The target is a bacterial (2Fe-2S) ferredoxin domain-containing protein.

Target sequence: MNYRYGEYVMTIAICIGSSCHLKGSEELVTMFEKAIEENGLQDRIELVGSFCLSRCNREGVTIKVDDKIYPGINRENFGLFFRDVILTQFK

Starting nanobody, numbered sequentially along the chain: QVQLQESGGGLVQTGGSLRLSCKASGRTSSISTMAWSRQAPGKQREFVASILVRRGSTYYSGSVKGRFTVSRDNAKETVYLQMNDLKPEDSAVYYCAAIVLVLSGSGSRFEIYWGRGTQVTVSS

This is the structural model for those sequences.
């Protein structure tokens, strides 16, 4: 399941909370999808939605990468997050 | 579109058990996550449990952890919620949800499809 053709497949879960948080997470979903596509990782990363991984706060959305939880992800810090946390797993 | 049909609700005594089912139909291949939420009268809908369709990982709210188990039968497109050691505070309408990733050139988003709910009532 987590591996296809013997290759690692990362799961990125984006917290989708109450209705008041749904619009905030839509921009992140788009940013994740575009970054995955730009880096050719469509077959290496599975993007899923999840309820209540942790409470999202006003600072950002909670993201889970495999088994690790990263709160406070937002438009301003997405680029560094993707580079430093996500891309480093595929170099 | 995804349609969800819950079943298995009913009246049960404190300490009893109940198993809910949720069958998904329609364009089910795009479902990333199946979940259960519940809503008691006068309260906000709250998360209960979820399962990732492909990875199979499960998540539980603190109030049900250790008592409830979510599972999925891929062949039947059905998710289950086994509820053990039921308490009066578990009384609620239980809703099944399916979370779908919608890809678009101008933006991508998760859409949530909800079932109509099934009543669970736990008597003293």
């Amino acid at each position: 399941m987590n591996y296809r053709y013997g290759e690692y497949v990362m799961t990125i879960a984006i917290c989708i909370g109450s209705s008041c948080h749904l619009k905030g997470s839509e921009e992140l979903v788009t940013m994740f999808e575009k970054a995955i596509e730009e880096n050719g990782l469509q077959d290496r990363i599975e993007l899923v939605g999840s309820f209540c991984l942790s409470r999202c706060n006003r600072e950002g959305v909670t993201i889970k990468v495999d088994d690790k939880i990263y709160p406070g992800i937002n438009r301003e810090n997405f680029g560094l997050f993707f580079r430093d946390v996500i891309l480093t797993q595929f170099k | 579109q995804v349609q969800l049909q819950e079943s298995g609700g009913g009246l049960v005594q404190t300490g009893g058990s109940l198993r809910l089912s949720c069958k998904a139909s329609g364009r089910t291949s795009s479902i990333s996550t199946m979940a259960w939420s519940r809503q008691a009268p006068g309260k906000q809908r709250e998360f209960v449990a979820s399962i990732l369709v492909r990875r199979g990982s499960t998540y539980y709210s603190g109030s049900v952890k250790g008592r409830f188990t979510v599972s999925r039968d891929n062949a039947k497109e059905t998710v289950y919620l086994q509820m053990n050691d039921l308490k009066p505070e578990d009384s609620a309408v239980y809703y099944c949800a399916a979370i779908v990733l919608v890809l678009s050139g101008s933006g991508s988003r998760f859409e949530i499809y909800w079932g109509r709910g099934t009543q669970v009532t736990v008597s003293s």

Every structure and every change in binding described here comes from computation, not measurement.

## Position 99

What happens when the nanobody's Ile99, in CDR3, goes to Ala? The substitution is predicted to be neutral. Ile lies against the target's Ile16, Gly49 and Phe51, while Ala reaches only Phe51. The binder's Trp114 leaves Phe51 and its Thr33 arrives there, perhaps compensating. The starting design remains the parent.

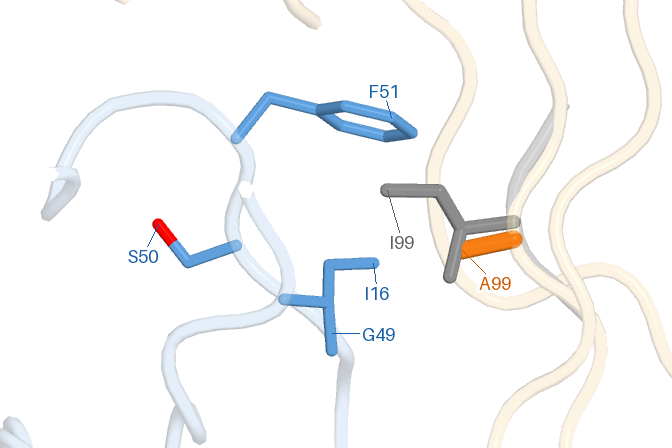
Ile99 to Ala beside Ile16, Gly49 and Phe51, with the old side chain gray, the new one orange and target residues blue. The close-ups each come from a single predicted structure, whose polar contacts are dashed; some don't hold up in repeat predictions, and the text doesn't count them.

## Positions 32, 55 and 59

What about Ser32 to Leu in CDR1, with Arg55 to Pro and Tyr59 to Phe in CDR2? This design is predicted to be strongly deleterious and cannot be placed reliably on the target. The original residues meet the target's Val48, Asn2, Asp66 and Lys64. Pro cannot make Arg's salt bridge to Asp66, but the blame could lie with any substitution.

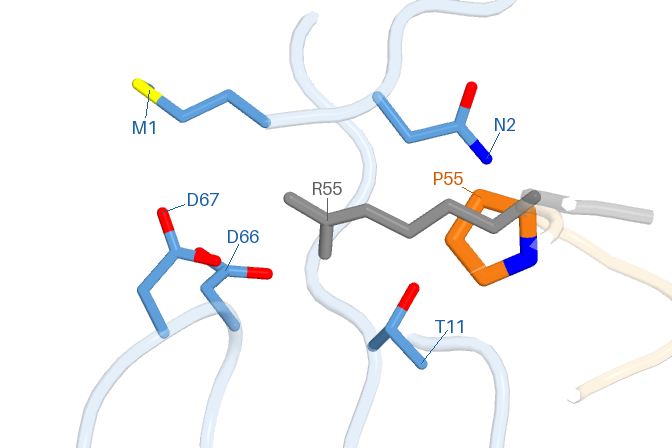
Arg55 to Pro near the target's Asn2, Asp66 and Asp67.

## Position 108

How does Ser108 to Asn fare in CDR3? It is predicted to be deleterious. Ser's backbone hydrogen bond to the target's Thr30 gives way to a bond from Asn to Glu33, and the binder's Leu103 loses touch with that glutamate. The loop's original seating seems preferable.

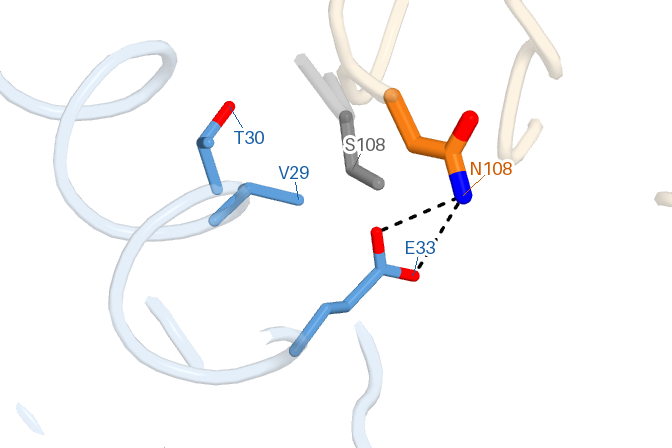
Ser108 to Asn beside the target's Val29, Thr30 and Glu33.

## Positions 32, 54 and 55

What if Ser32 goes to Gln, Arg54 to Lys and Arg55 to Tyr? The predicted effect is deleterious. Gln adds a hydrogen bond to the backbone of the target's Leu47, but Lys sits near the like-charged Arg4, and Tyr gives up the Asp66 salt bridge. The electrostatic costs may outweigh the new bond.

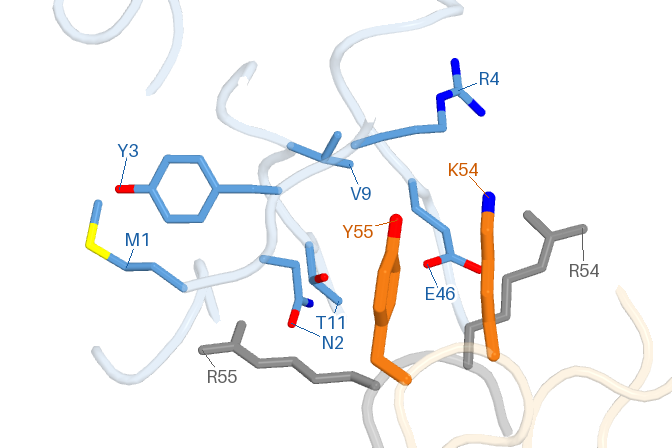
Arg55 to Tyr and Arg54 to Lys near the target's Asn2, Arg4 and Glu46.

## Positions 35, 55 and 99

How do Ala35 to Asp, Arg55 to Ser and Ile99 to Met work together? They are predicted to be highly deleterious. Met keeps Ile's contacts, and Ser trades the Asp66 salt bridge for a hydrogen bond to the target's Glu46. Asp bonds to the backbone of Phe51 but brings a charge beside that hydrophobic residue, one plausible cost.

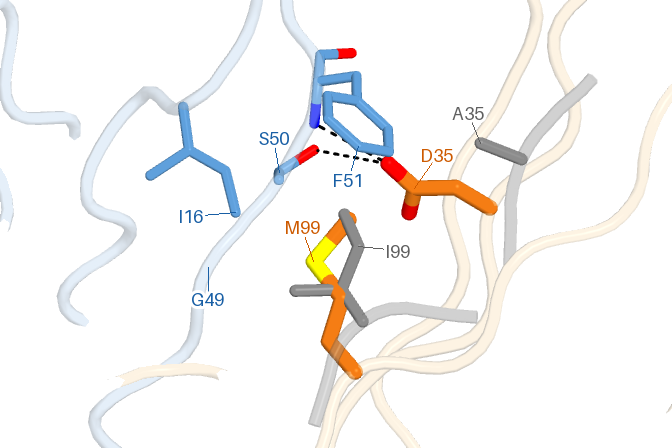
Ile99 to Met and Ala35 to Asp around the target's Ile16 and Phe51.

## Position 110

What does Phe110 to Met do in CDR3? The prediction is a deleterious change. Phe nestles among the target's Ile14, Ile16, Val29 and the strand from Leu47 to Gly49. Met leaves that strand for Leu22, Ser25 and Glu26, suggesting that a flexible chain fills the pocket less well than a flat ring.

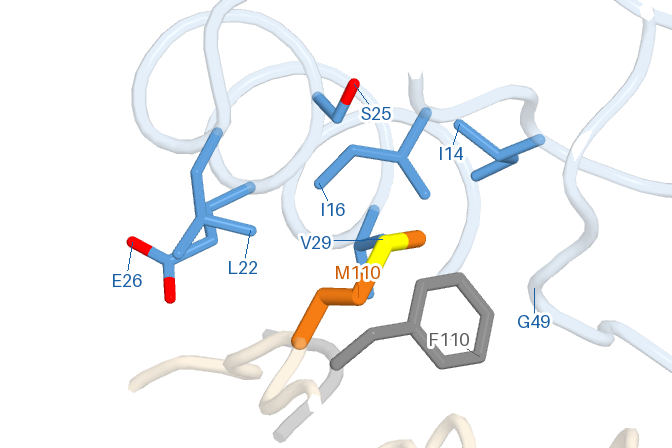
Phe110 to Met among the target's Ile14, Ile16, Glu26 and Val29.

## Position 103

Does Leu103 to Ile matter in CDR3? It is predicted to be beneficial, and this design becomes the parent. Both isomers rest against the target's Glu33, but the binder's Leu101 now reaches Leu47. Branching nearer the backbone may settle the loop in a way that allows this hydrophobic contact.

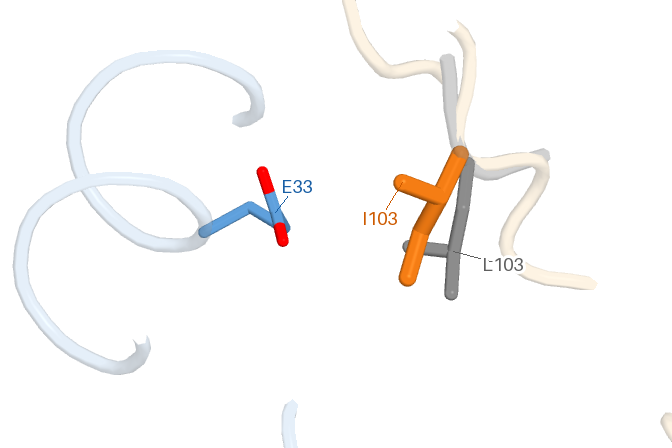
Leu103 to Ile beside the target's Glu33.

## Positions 30, 33 and 103

What follows from Ser30 to Arg and Thr33 to Val in CDR1, plus Ile103 to Leu? A large deleterious effect is predicted. Position 30 has no lasting target contact either way, and Leu103 undoes the previous gain. Val touches the target's Val48 but lacks a hydroxyl, and Thr's hydrogen bond to the Gly49 backbone disappears. The binder's Arg54 and Arg55 also lose their links to Glu46 and Asp66.

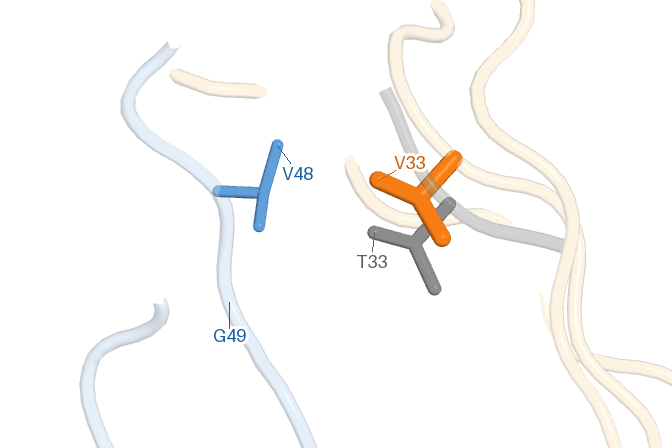
Thr33 to Val beside the target's Val48 and Gly49.

## Positions 52, 54 and 112

What about Leu52 to Asn, Arg54 to Asn and Ile112 to Tyr? The combination is predicted to be severely deleterious, with no trustworthy binding arrangement. In the parent, these residues touch the target's Val48, Glu46, and the Ile16 and Phe51 patch, respectively. Tyr might crowd that patch, though its effect is not isolated.

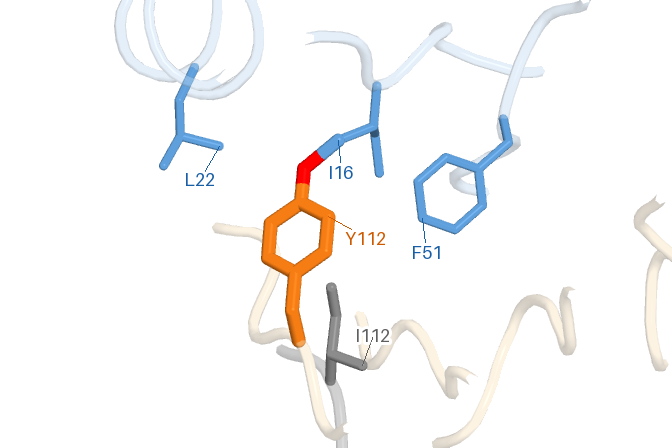
Ile112 to Tyr near the target's Ile16, Leu22 and Phe51.

## Position 32

How does Ser32 to Ile do alone? It is predicted to be strongly deleterious, leaving the binder's placement uncertain. Ser sits against the target's Val48, beside exposed strand backbone. A branched hydrocarbon may fit poorly there, consistent with the earlier design containing Leu32.

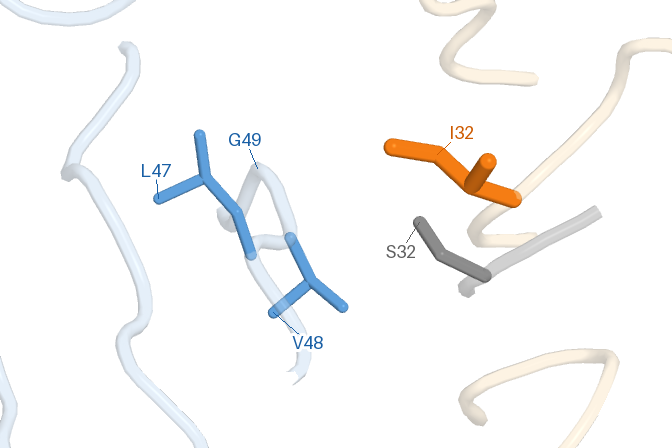
Ser32 to Ile beside the target's Leu47, Val48 and Gly49.

## Position 101

What comes of Leu101 to Phe in CDR3? The substitution is predicted to be deleterious. Phe keeps the contact with the target's Leu47 and extends to Glu33, while the binder's Ile103 loses Glu33 and Ser108 loses Val29. The ring seems to displace its neighbors, and the Asp66 salt bridge also goes.

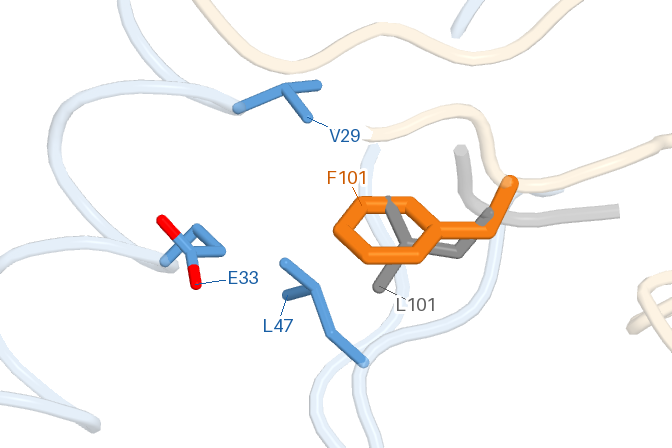
Leu101 to Phe beside the target's Val29, Glu33 and Leu47.

## Position 110 again

And Phe110 to Trp? The predicted effect is strongly deleterious. Trp retains most of Phe's partners and forms hydrogen bonds with the target's Ser25 and Glu26, yet both it and the binder's Leu101 lose Leu47. As with Met, new contacts apparently cannot replace Phe's fit.

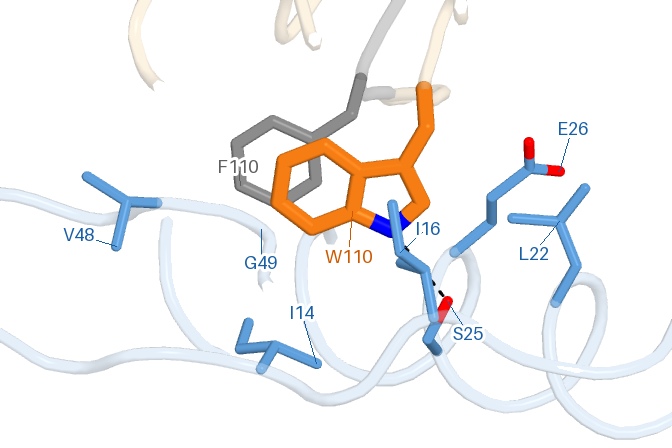
Phe110 to Trp among the target's Ile14, Ile16, Ser25 and Glu26.

## Positions 55, 101 and 107

What if Arg55 goes to Tyr, Leu101 to Gly and Gly107 to Pro? This is predicted to be highly deleterious, and no dependable complex emerges. Tyr cannot keep Arg's salt bridges to the target's Asp66 and Asp67, and Gly has no side chain to offer Leu47. Pro restricts the loop where it grazes Thr30. Any of these could contribute.

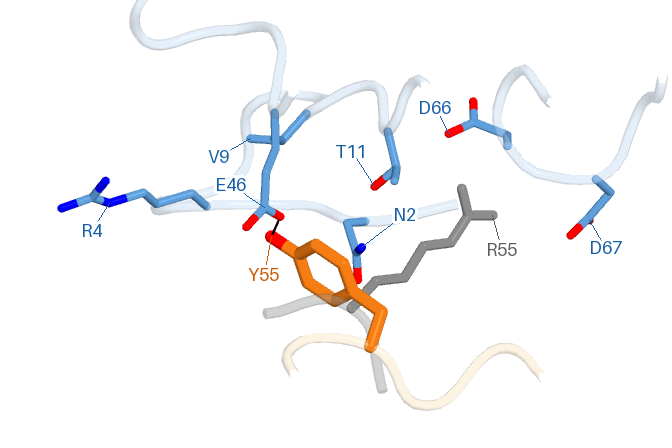
Arg55 to Tyr near the target's Glu46, Asp66 and Asp67.

## Position 54

What does Arg54 to Thr do? It is predicted to be deleterious. Thr removes a positive charge near the target's Arg4, touches Tyr3 and forms a hydrogen bond to Glu46, all seemingly helpful. However, the binder's Arg55 loses its Asp66 salt bridge, hinting that Arg54 helps position CDR2.

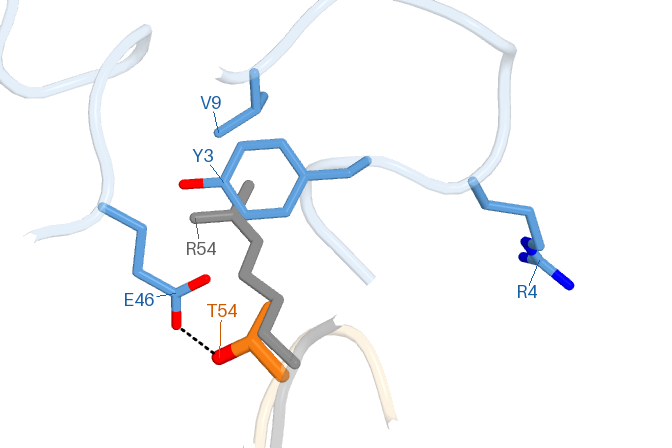
Arg54 to Thr near the target's Tyr3, Arg4 and Glu46.

## Position 52

How does Leu52 to Glu fare in CDR2? The change is predicted to be beneficial, making this the new parent. Glu lies against the target's Val48 as Leu did, while the binder's Arg55 gains Thr11 and Ser108 loses Val29. These small shifts do not clearly explain the improvement.

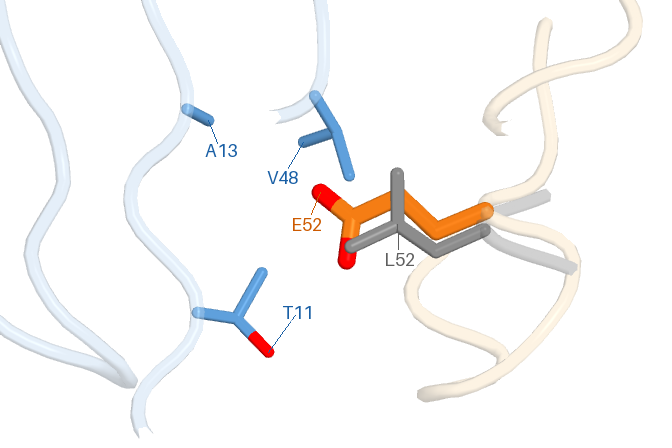
Leu52 to Glu near the target's Thr11, Ala13 and Val48.

## Positions 30, 32 and 108

What about Ser30 to Arg, Ser32 to Asn and Ser108 to Ala? Together they are predicted to be beneficial, and all pass into the parent. Asn keeps the target's Val48 and adds a hydrogen bond to the Gly49 backbone. Ala preserves the backbone bond to Thr30 and picks up Val29, while Arg makes no stable contact. Either new interaction could account for the gain.

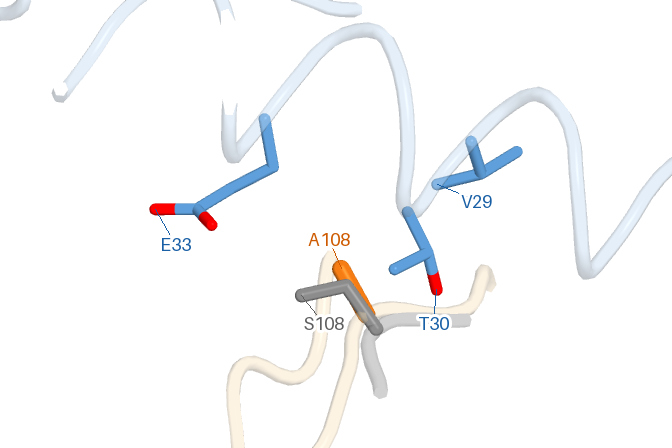
Ser108 to Ala beside the target's Val29, Thr30 and Glu33.

## Position 97

What happens with Ala97 to Val at the base of CDR3? The prediction is a large deleterious effect. Ala only brushes the target's Phe51. Val presses against it, and the binder's Trp114 loses that contact, so the added bulk may disturb how the ring sits.

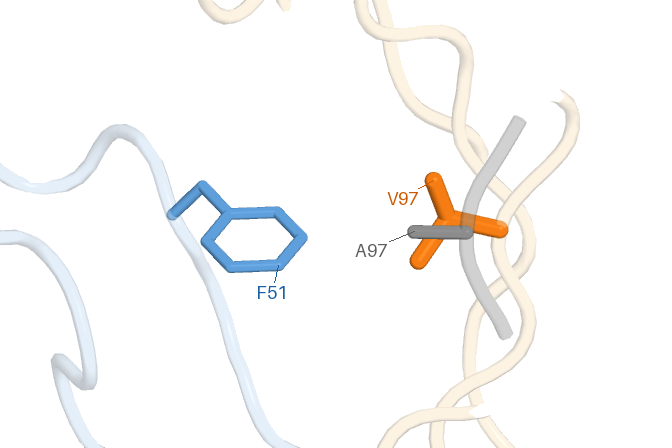
Ala97 to Val beside the target's Phe51.

## Positions 54, 101 and 109

How do Arg54 to Tyr, Leu101 to Phe and Arg109 to Ile combine? They are predicted to be severely deleterious, with no reliable docking. Tyr cannot make the salt bridge that Arg54 now forms with the target's Glu46, and Phe101 was unfavorable alone. Arg109 only skims Val29, so its part is unclear.

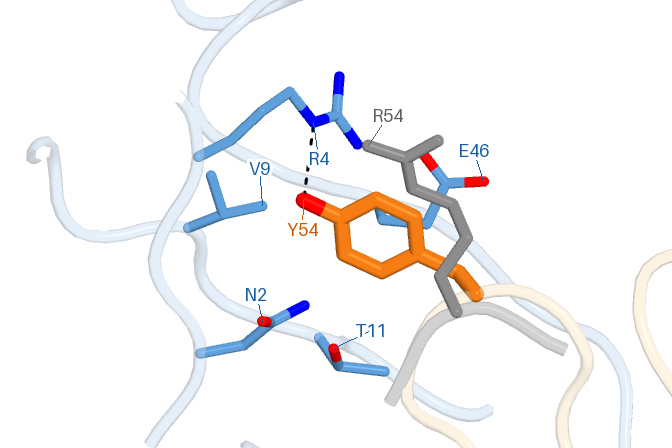
Arg54 to Tyr near the target's Arg4 and Glu46.

## Position 59

What does Tyr59 to Asn change? The predicted effect is neutral, so the parent stays. Asn keeps the target's Leu53 but loses Tyr's hydrogen bond to Lys64, which forms a salt bridge with the binder's Glu52 instead. That may offset Arg55 losing its bridge to Asp66 and approaching the like-charged Lys64.

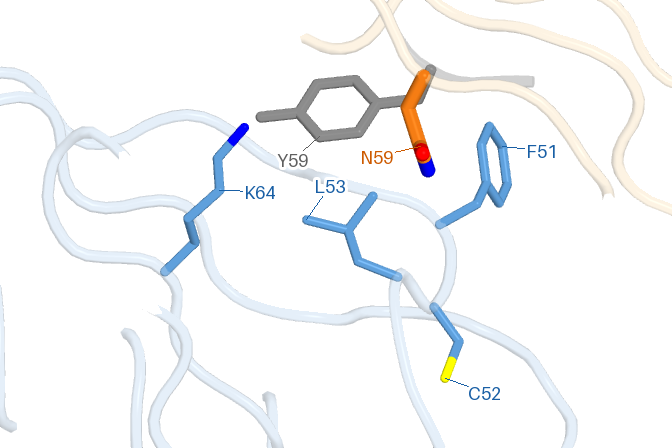
Tyr59 to Asn near the target's Leu53 and Lys64.

## What this target wants

The best design carries Ser30 to Arg, Ser32 to Asn, Leu52 to Glu, Leu103 to Ile and Ser108 to Ala, and is predicted to bind far better than the start.

Final sequence: QVQLQESGGGLVQTGGSLRLSCKASGRTSRINTMAWSRQAPGKQREFVASIEVRRGSTYYSGSVKGRFTVSRDNAKETVYLQMNDLKPEDSAVYYCAAIVLVISGSGARFEIYWGRGTQVTVSS

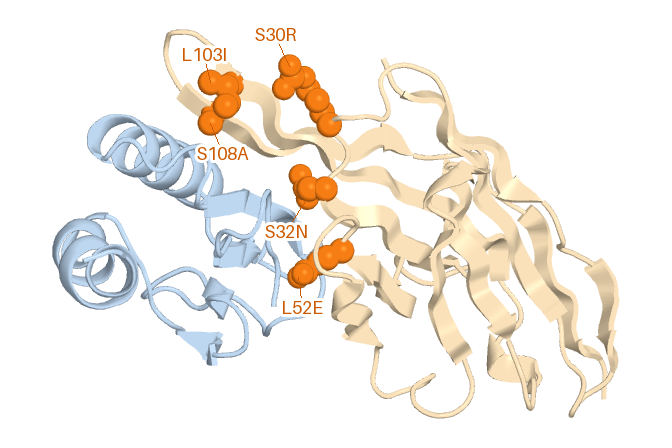
The final complex, with the target pale blue, the binder pale orange and the substituted side chains as orange spheres.

The predictions favor a closely fitted hydrophobic core. The binder's Phe110 suits the pocket by the target's Ile14, Ile16, Val29 and Leu47 better than Met or Trp. Its Ala35, Phe47, Ile99, Ile112 and Trp114 surround the target's Phe51, where position 99 tolerates Ala but position 97 should stay small. Along the target's helix and Leu47, the preferred binder residues are Leu101, Ile103 and a small residue at 108.

Beside the target's Gly49, the predictions favor compact polar groups that bond to the backbone, as the binder's Asn32 and Thr33 do. In CDR2 they favor Glu52, with Arg54 and Arg55 facing the target's acidic Glu46, Asp66 and Asp67, while Tyr59 is replaceable. They argue against branched hydrophobic residues at 32, extra bulk at 97, 101 or 110, and new hydrogen bonds gained at the expense of an existing fit.